# Fitting a nanobody to PhnA

This site on the PhnA protein from Zooshikella poses a mixed chemical problem. Its helices and loops present aromatic and aliphatic side chains alongside charged ones, so a binder must cover greasy surface without stranding polar groups away from water. All structures and outcomes here are computed rather than measured, and experiments might disagree.

Target sequence: MAKGFQRDVLRKQQLENFTRELVRRYSAQCELCGARKTKLTVFEVPPVSTEINIEHCILLCETCLQQISHPKLRNIDHWRCLATAVWSEHLAAQVMAVMLTRYFAKEYDWAANLEDTLYLSPEADQWLSEIESFV

Starting nanobody: EVQLVESGGGLVQTGGSLRLSCTASGSNVNIKFMGWYRQVPGTQYELVAGINERQKTLYEDSVKGRFTISRDNAKNTLYLQMNSLKPEDTGMYYCAGASRRRRRLSWGQGTQVTVSS

Modelled complex:
């Protein structure tokens, strides 16, 4: 095992260390669907950079993680929570929510209508422009 | 700072109607988006209906055709006409709004809607 494996372990430990601070900041809940009293995992909102940055990390429940990772499991009824999450005070969570809304807007009118109601900050717009594709 | 005050909730029988109102006030009343959210116990808030300053609307699928959202921009007042009410429409309804300057929701105190069989 080369140094890359050791760096992967260190990165995962560093992300895990963000858990306590993110829990403190954002009320110990999934930052997309609001699930509480469940396992929460630190998720890096794309694009993932070489440098770890807590400001690009959010806490997600297993359901949100699985649906993000597995497009075939995505269920629009689960993502009705996006109508709240797109207004998150946490920029990274807002960006992730808008990304998902745009994904569903290709097929679902309510998501397209939700997208049309948004007024994004220049920072959110810039972040979203750096995400060339989301499947 | 935006303050939102709801009214119009109450108890109504299945098939009945209610009209919710929400007035926005404060030092920055240029509200770009307004919406009605409801909370079912044990769940997150759901957007029931939303409307922006250009009168673009969106509705939850289960209320389409029964509920109508509207806003009076001159009065900064949001309305929700709820017709053909069903027991599953029971819940706490919150007015929420976002301004262009503040891109996050400000929330009212909520108004209870109870639909009996």
């Amino acid at each position: 095992m080369a140094k890359g494996f050791q760096r992967d372990v260190l990165r995962k430990q560093q992300l895990e260390n963000f858990t306590r601070e993110l829990v403190r900041r954002y009320s110990a809940q999934c930052e997309l669907c609001g699930a509480r009293k469940t396992k929460l995992t630190v998720f890096e909102v794309p694009p993932v950079s070489t440098e770890i940055n807590i400001e690009h990390c959010i806490l997600l429940c297993e359901t949100c993680l699985q649906q993000i990772s597995h497009p075939k499991l995505r269920n629009i009824d689960h993502w009705r929570c996006l109508a709240t999450a797109v207004w998150s005070e946490h920029l990274a969570a807002q960006v992730m929510a808008v990304m998902l809304t745009r994904y569903f807007a290709k097929e679902y009118d309510w998501a397209a209508n939700l997208e049309d109601t948004l007024y994004l900050s220049p920072e959110a717009d810039q972040w979203l422009s750096e995400i060339e594709s989301f499947v | 700072e935006v303050q939102l005050v709801e009214s119009g909730g109450g108890l109504v029988q299945t098939g009945g109607s209610l009209r919710l109102s929400c007035t926005a006030s404060g030092s920055n009343v240029n509200i770009k988006f307004m919406g009605w959210y409801r909370q079912v116990p044990g769940t997150q808030y759901e957007l029931v209906a939303g409307i922006n300053e250009r009168q673009k609307t969106l509705y939850e699928d289960s209320v389409k055709g029964r509920f109508t959202i509207s806003r009076d921009n001159a009065k900064n007042t949001l309305y929700l006409q709820m017709n053909s009410l069903k027991p599953e429409d029971t819940g706490m309804y919150y007015c929420a709004g976002a301004s262009r300057r503040r891109r996050r929701l400000s929330w009212g105190q909520g108004t209870q809607v109870t639909v009996s069989s």

Numbering runs sequentially along each chain, not by an antibody scheme. Each step is compared with the baseline, the best design so far.

## Step 1

Q: In the binder's CDR3 loop, Ala98 rests against target Trp87 and Arg104 forms a salt bridge with target Glu89. Does Ala98Gln+Arg104Gly affect binding?

A: It seems to: predicted binding improves greatly, and this becomes the baseline. Gln98 stays against Trp87, Gly104 makes a backbone-to-backbone hydrogen bond with it, and binder Arg103 gains target Glu89 and Leu91 while leaving Ser121. Glycine may let the loop settle closer, though neither substitution is tested alone.

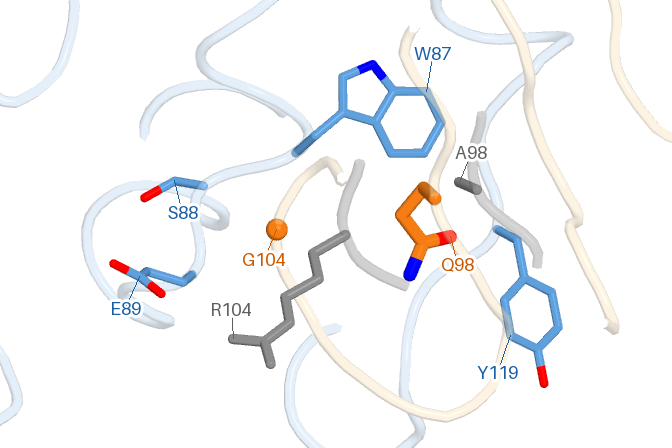
Ala98Gln+Arg104Gly near target Trp87 and Glu89, with old side chains gray, new ones orange and target residues blue. Here and below, any dashes link polar atoms that lie close in one sampled model; some don't hold up in repeat predictions, and the text doesn't count them.

## Step 2

Q: Binder Arg100 hydrogen-bonds to target Tyr119, and Gly104 to the Trp87 backbone. Is binding preserved with Arg100Lys+Gly104Leu?

A: No, it is predicted to fall sharply. No reliable bound arrangement emerges, so the loss of either hydrogen bond is only a possible cause.

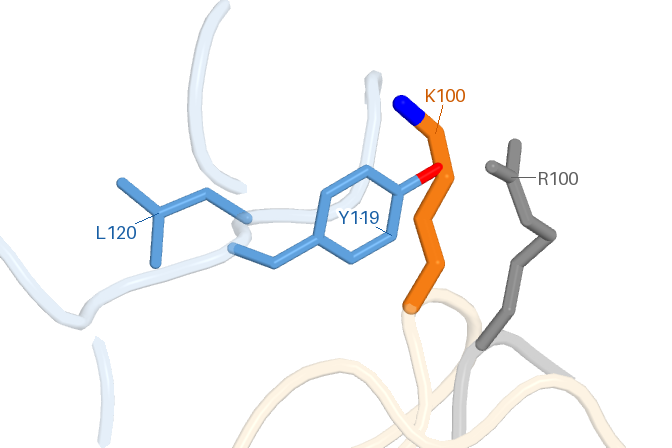
Arg100Lys overlaid on the earlier pose, beside target Tyr119 and Leu120.

## Step 3

Q: Phe33, in the binder's CDR1, lies against target Trp87 and Thr117. How does Phe33Glu look for binding?

A: Poor; modelled binding deteriorates badly. The nanobody cannot be placed with confidence, plausibly because a carboxylate is costly to bury where an aromatic ring fits.

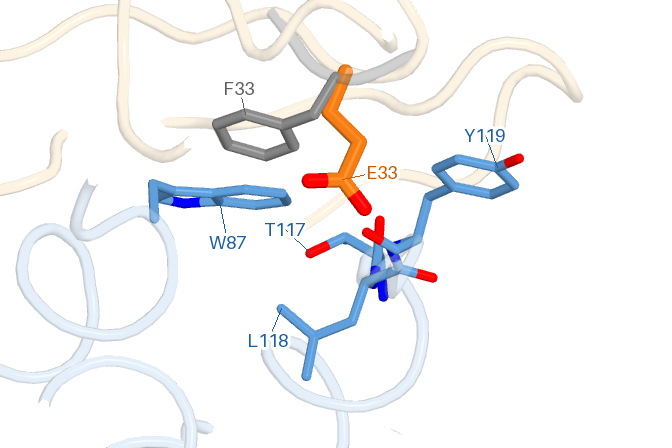
Phe33Glu overlaid on the earlier pose, beside target Trp87 and Thr117.

## Step 4

Q: Binder Arg103 lies along target Ser88, Glu89 and Leu91. Does the nanobody bind better with Arg103His?

A: No, much worse, according to the prediction. Histidine only grazes target Trp87, Ser88, Glu89, Gln94 and Ser121. It probably lacks the reach and steady positive charge that suit the area around Glu89.

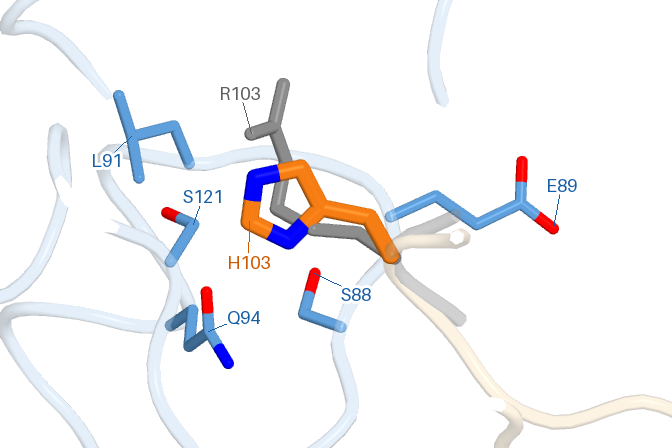
Arg103His with target Ser88, Glu89, Leu91 and Gln94.

## Step 5

Q: With binder Arg103 on that same patch and Gly104 bonded to target Trp87, what does Arg103Ile+Gly104Lys do to the strength of the complex?

A: It weakens the modelled complex greatly. Ile103 merely brushes target Trp87 and Gln94, while Lys104 trades the backbone bond for a salt bridge to Glu89. The new charge pair apparently cannot repay the losses.

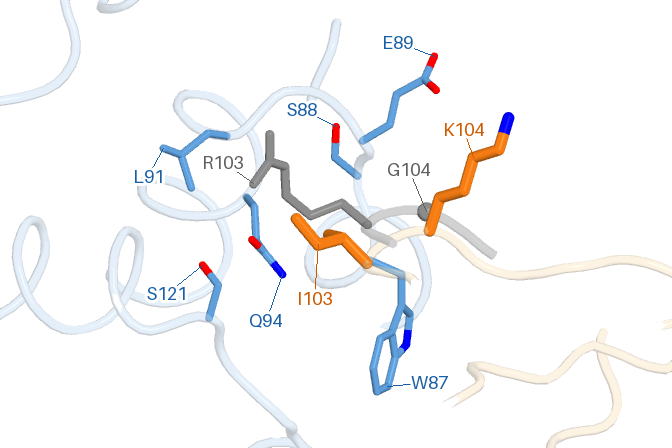
Arg103Ile+Gly104Lys with target Trp87, Glu89 and Gln94.

## Step 6

Q: Binder Lys32 touches target Tyr119, and Phe33 touches Trp87 and Thr117. Does Lys32Leu+Phe33Tyr push affinity up or down?

A: Up, by prediction, and both substitutions join the baseline. The partners stay the same, so contacts alone do not explain the gain. Leucine may suit the Tyr119 ring better, while tyrosine keeps position 33 aromatic, but their contributions cannot be separated.

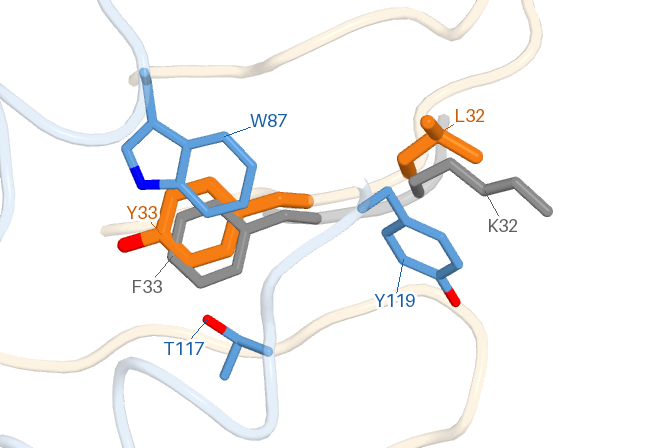
Lys32Leu+Phe33Tyr with target Trp87, Thr117 and Tyr119.

## Step 7

Q: Binder Tyr33 meets target Trp87 and Thr117, while Leu58 in CDR2 meets target Asn113 and Leu114. Does Tyr33Arg+Leu58Asn affect binding?

A: It seems to: computed binding weakens severely, leaving no dependable pose. Both substitutions put strongly polar groups against largely nonpolar surface, and either could be responsible.

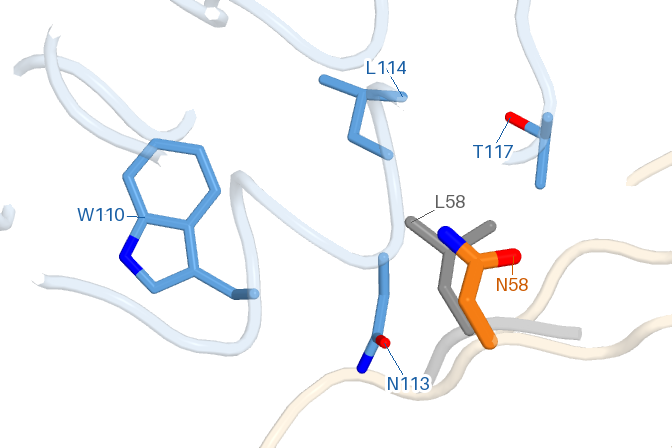
Leu58Asn with target Trp110, Asn113, Leu114 and Thr117.

## Step 8

Q: Asn28, in the binder's CDR1, has no lasting contact with the target. Is binding preserved with Asn28Thr?

A: Yes, predicted binding is essentially preserved. Threonine finds no steady partner either, which probably explains the indifference. The baseline keeps Asn28.

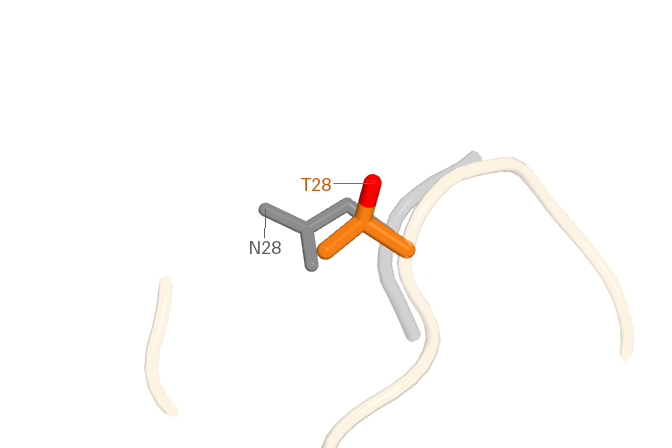
Asn28Thr, with no target residue near enough to draw.

## Step 9

Q: Binder Arg103 now hydrogen-bonds to target Gln94 as well as touching Ser88, Glu89 and Leu91. How does Arg103Val look?

A: Poor; binding is expected to deteriorate. Valine retains only the Glu89 contact, presumably being too short to span the patch. Binder Arg102 picks up a salt bridge to Glu89, which may cushion the loss.

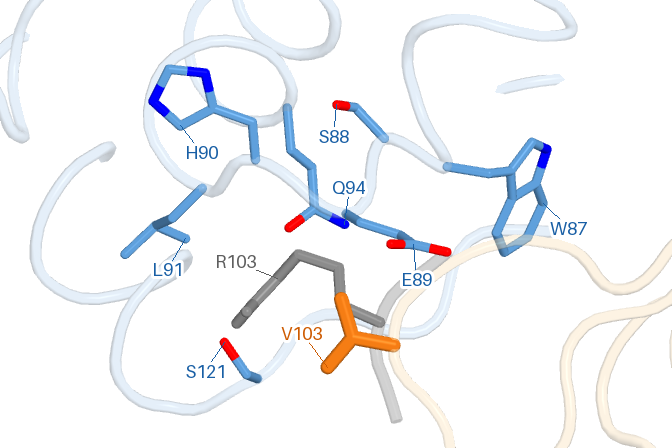
Arg103Val with target Ser88, Glu89, Leu91 and Gln94.

## Step 10

Q: Binder Tyr33 and Gln98 both lean on target Trp87, with Tyr33 also reaching Thr117. Is binding better with Tyr33Glu+Gln98Ile?

A: No, it is computed to be far worse, and no trustworthy pose results. Glutamate at 33 could be enough, judging from step 3, so the effect of Ile98 remains unknown.

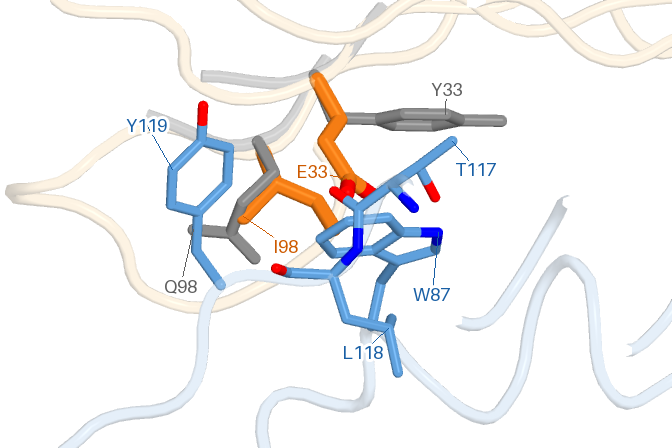
Tyr33Glu+Gln98Ile overlaid on the earlier pose, beside target Trp87 and Thr117.

## Step 11

Q: Binder Lys56, in CDR2, skims target Asp116 and Thr117, while Gly104 bonds to the Trp87 backbone. What does Lys56Gln+Gly104Gln do to the complex?

A: It weakens it substantially in the model. Gln56 remains marginal, and Gln104 touches target Glu89 without the backbone bond. Position 104 is the likelier cause, although removing a positive charge near Asp116 may contribute.

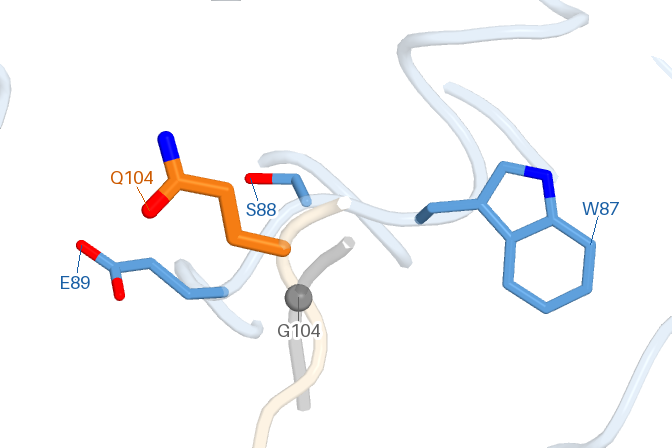
Gly104Gln with target Trp87, Ser88 and Glu89.

## Step 12

Q: Binder Gly104 hydrogen-bonds to target Trp87, and Leu105 nestles against the same residue. Does Gly104Tyr+Leu105Ile move affinity up or down?

A: Predicted affinity goes far down. Ile105 still touches Trp87, but Tyr104 loses the backbone bond and rests on target Glu89, while binder Arg103 loses Ser88 and Glu89. Tyrosine may crowd its neighbor out. Hydrogen bonds gained by binder Gln44, Tyr45 and Asn52 evidently do not compensate.

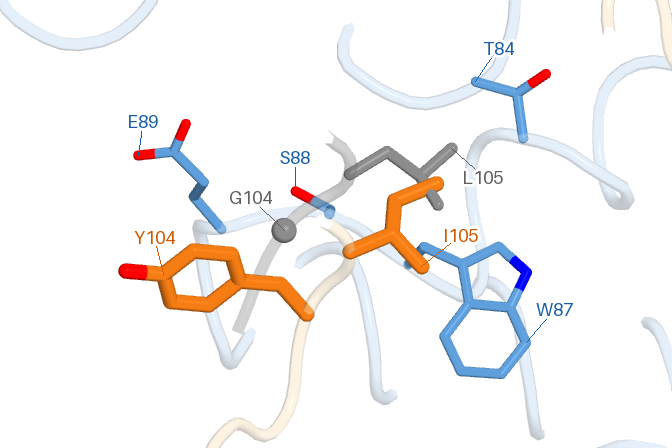
Gly104Tyr+Leu105Ile with target Thr84, Trp87, Ser88 and Glu89.

## Step 13

Q: Binder Leu58 sits against target Asn113 and Leu114. Does Leu58Val affect binding?

A: It seems to: modelled binding improves, and Val58 enters the baseline. Valine keeps both contacts and adds target Trp110 and Thr117. A more compact hydrophobic side chain may let this helical surface approach more closely.

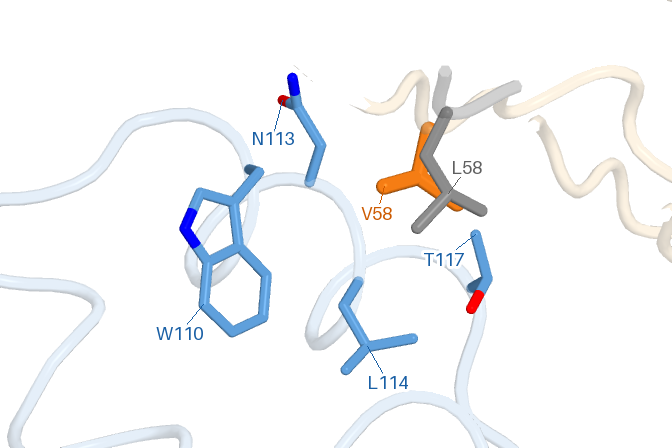
Leu58Val with target Trp110, Asn113, Leu114 and Thr117.

## Step 14

Q: Binder Leu105 presses on target Trp87. Is binding preserved with Leu105Ile alone?

A: No, predicted binding is reduced. Isoleucine touches the same residue, so the contacts offer no explanation; branching next to the backbone may fit less well. The larger loss in step 12 suggests that Tyr104 adds its own harm, although the baselines differ.

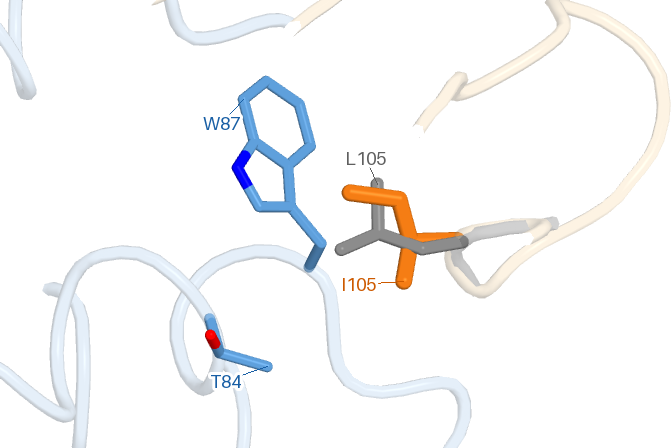
Leu105Ile with target Thr84 and Trp87.

## Step 15

Q: Starting again from binder Leu105 against target Trp87, how does Leu105Met look?

A: Unremarkable, with computed binding about unchanged. Methionine keeps Trp87 and adds target Thr84, its flexible chain perhaps standing in for leucine. The baseline retains Leu105.

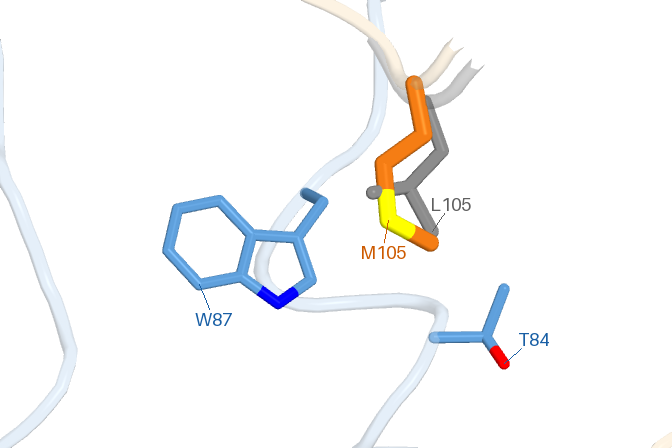
Leu105Met with target Thr84 and Trp87.

## What this target wants

The best design is that of step 13, carrying Lys32Leu+Phe33Tyr+Leu58Val+Ala98Gln+Arg104Gly. It is predicted to bind far better than the starting nanobody, with a confidently modelled interface.

Final sequence: EVQLVESGGGLVQTGGSLRLSCTASGSNVNILYMGWYRQVPGTQYELVAGINERQKTVYEDSVKGRFTISRDNAKNTLYLQMNSLKPEDTGMYYCAGQSRRRRGLSWGQGTQVTVSS

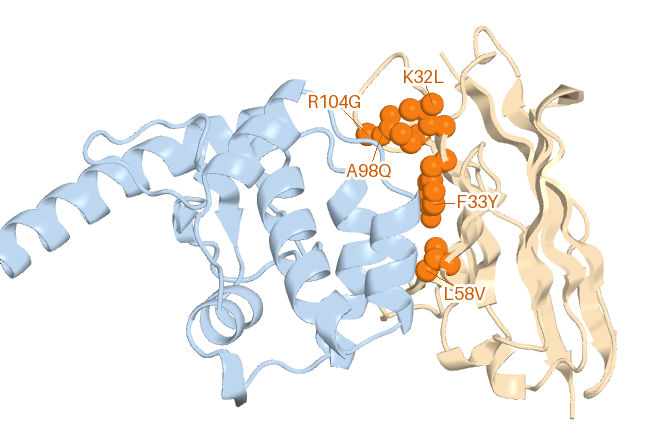
The final complex, with the target pale blue, the binder pale orange and side chains that differ from the start as orange spheres.

The predictions favor a binder that surrounds target Trp87. That means an aromatic ring at binder position 33, leucine or methionine at 105, and glycine at 104 with its backbone hydrogen bond. Gln98 also touches Trp87, and Leu32 meets target Tyr119, though each arrives in a pair and has no separately established benefit.

Around this center, the models prefer a long, positive arginine at 103, spanning target Ser88, Glu89, Leu91 and Gln94, and a compact, hydrophobic valine at 58. Untested binder positions complete the interface: Tyr37 and Leu47 meet target Ala83, Asn52 and Glu53 meet Tyr119, and Glu60 pairs with Arg80.

The predictions argue against glutamate at 33, shorter residues at 103 and isoleucine at 105. On the less direct evidence of paired substitutions, they also discourage combining Arg33 with Asn58, or adding a large side chain at 104, even one that offers a salt bridge to target Glu89.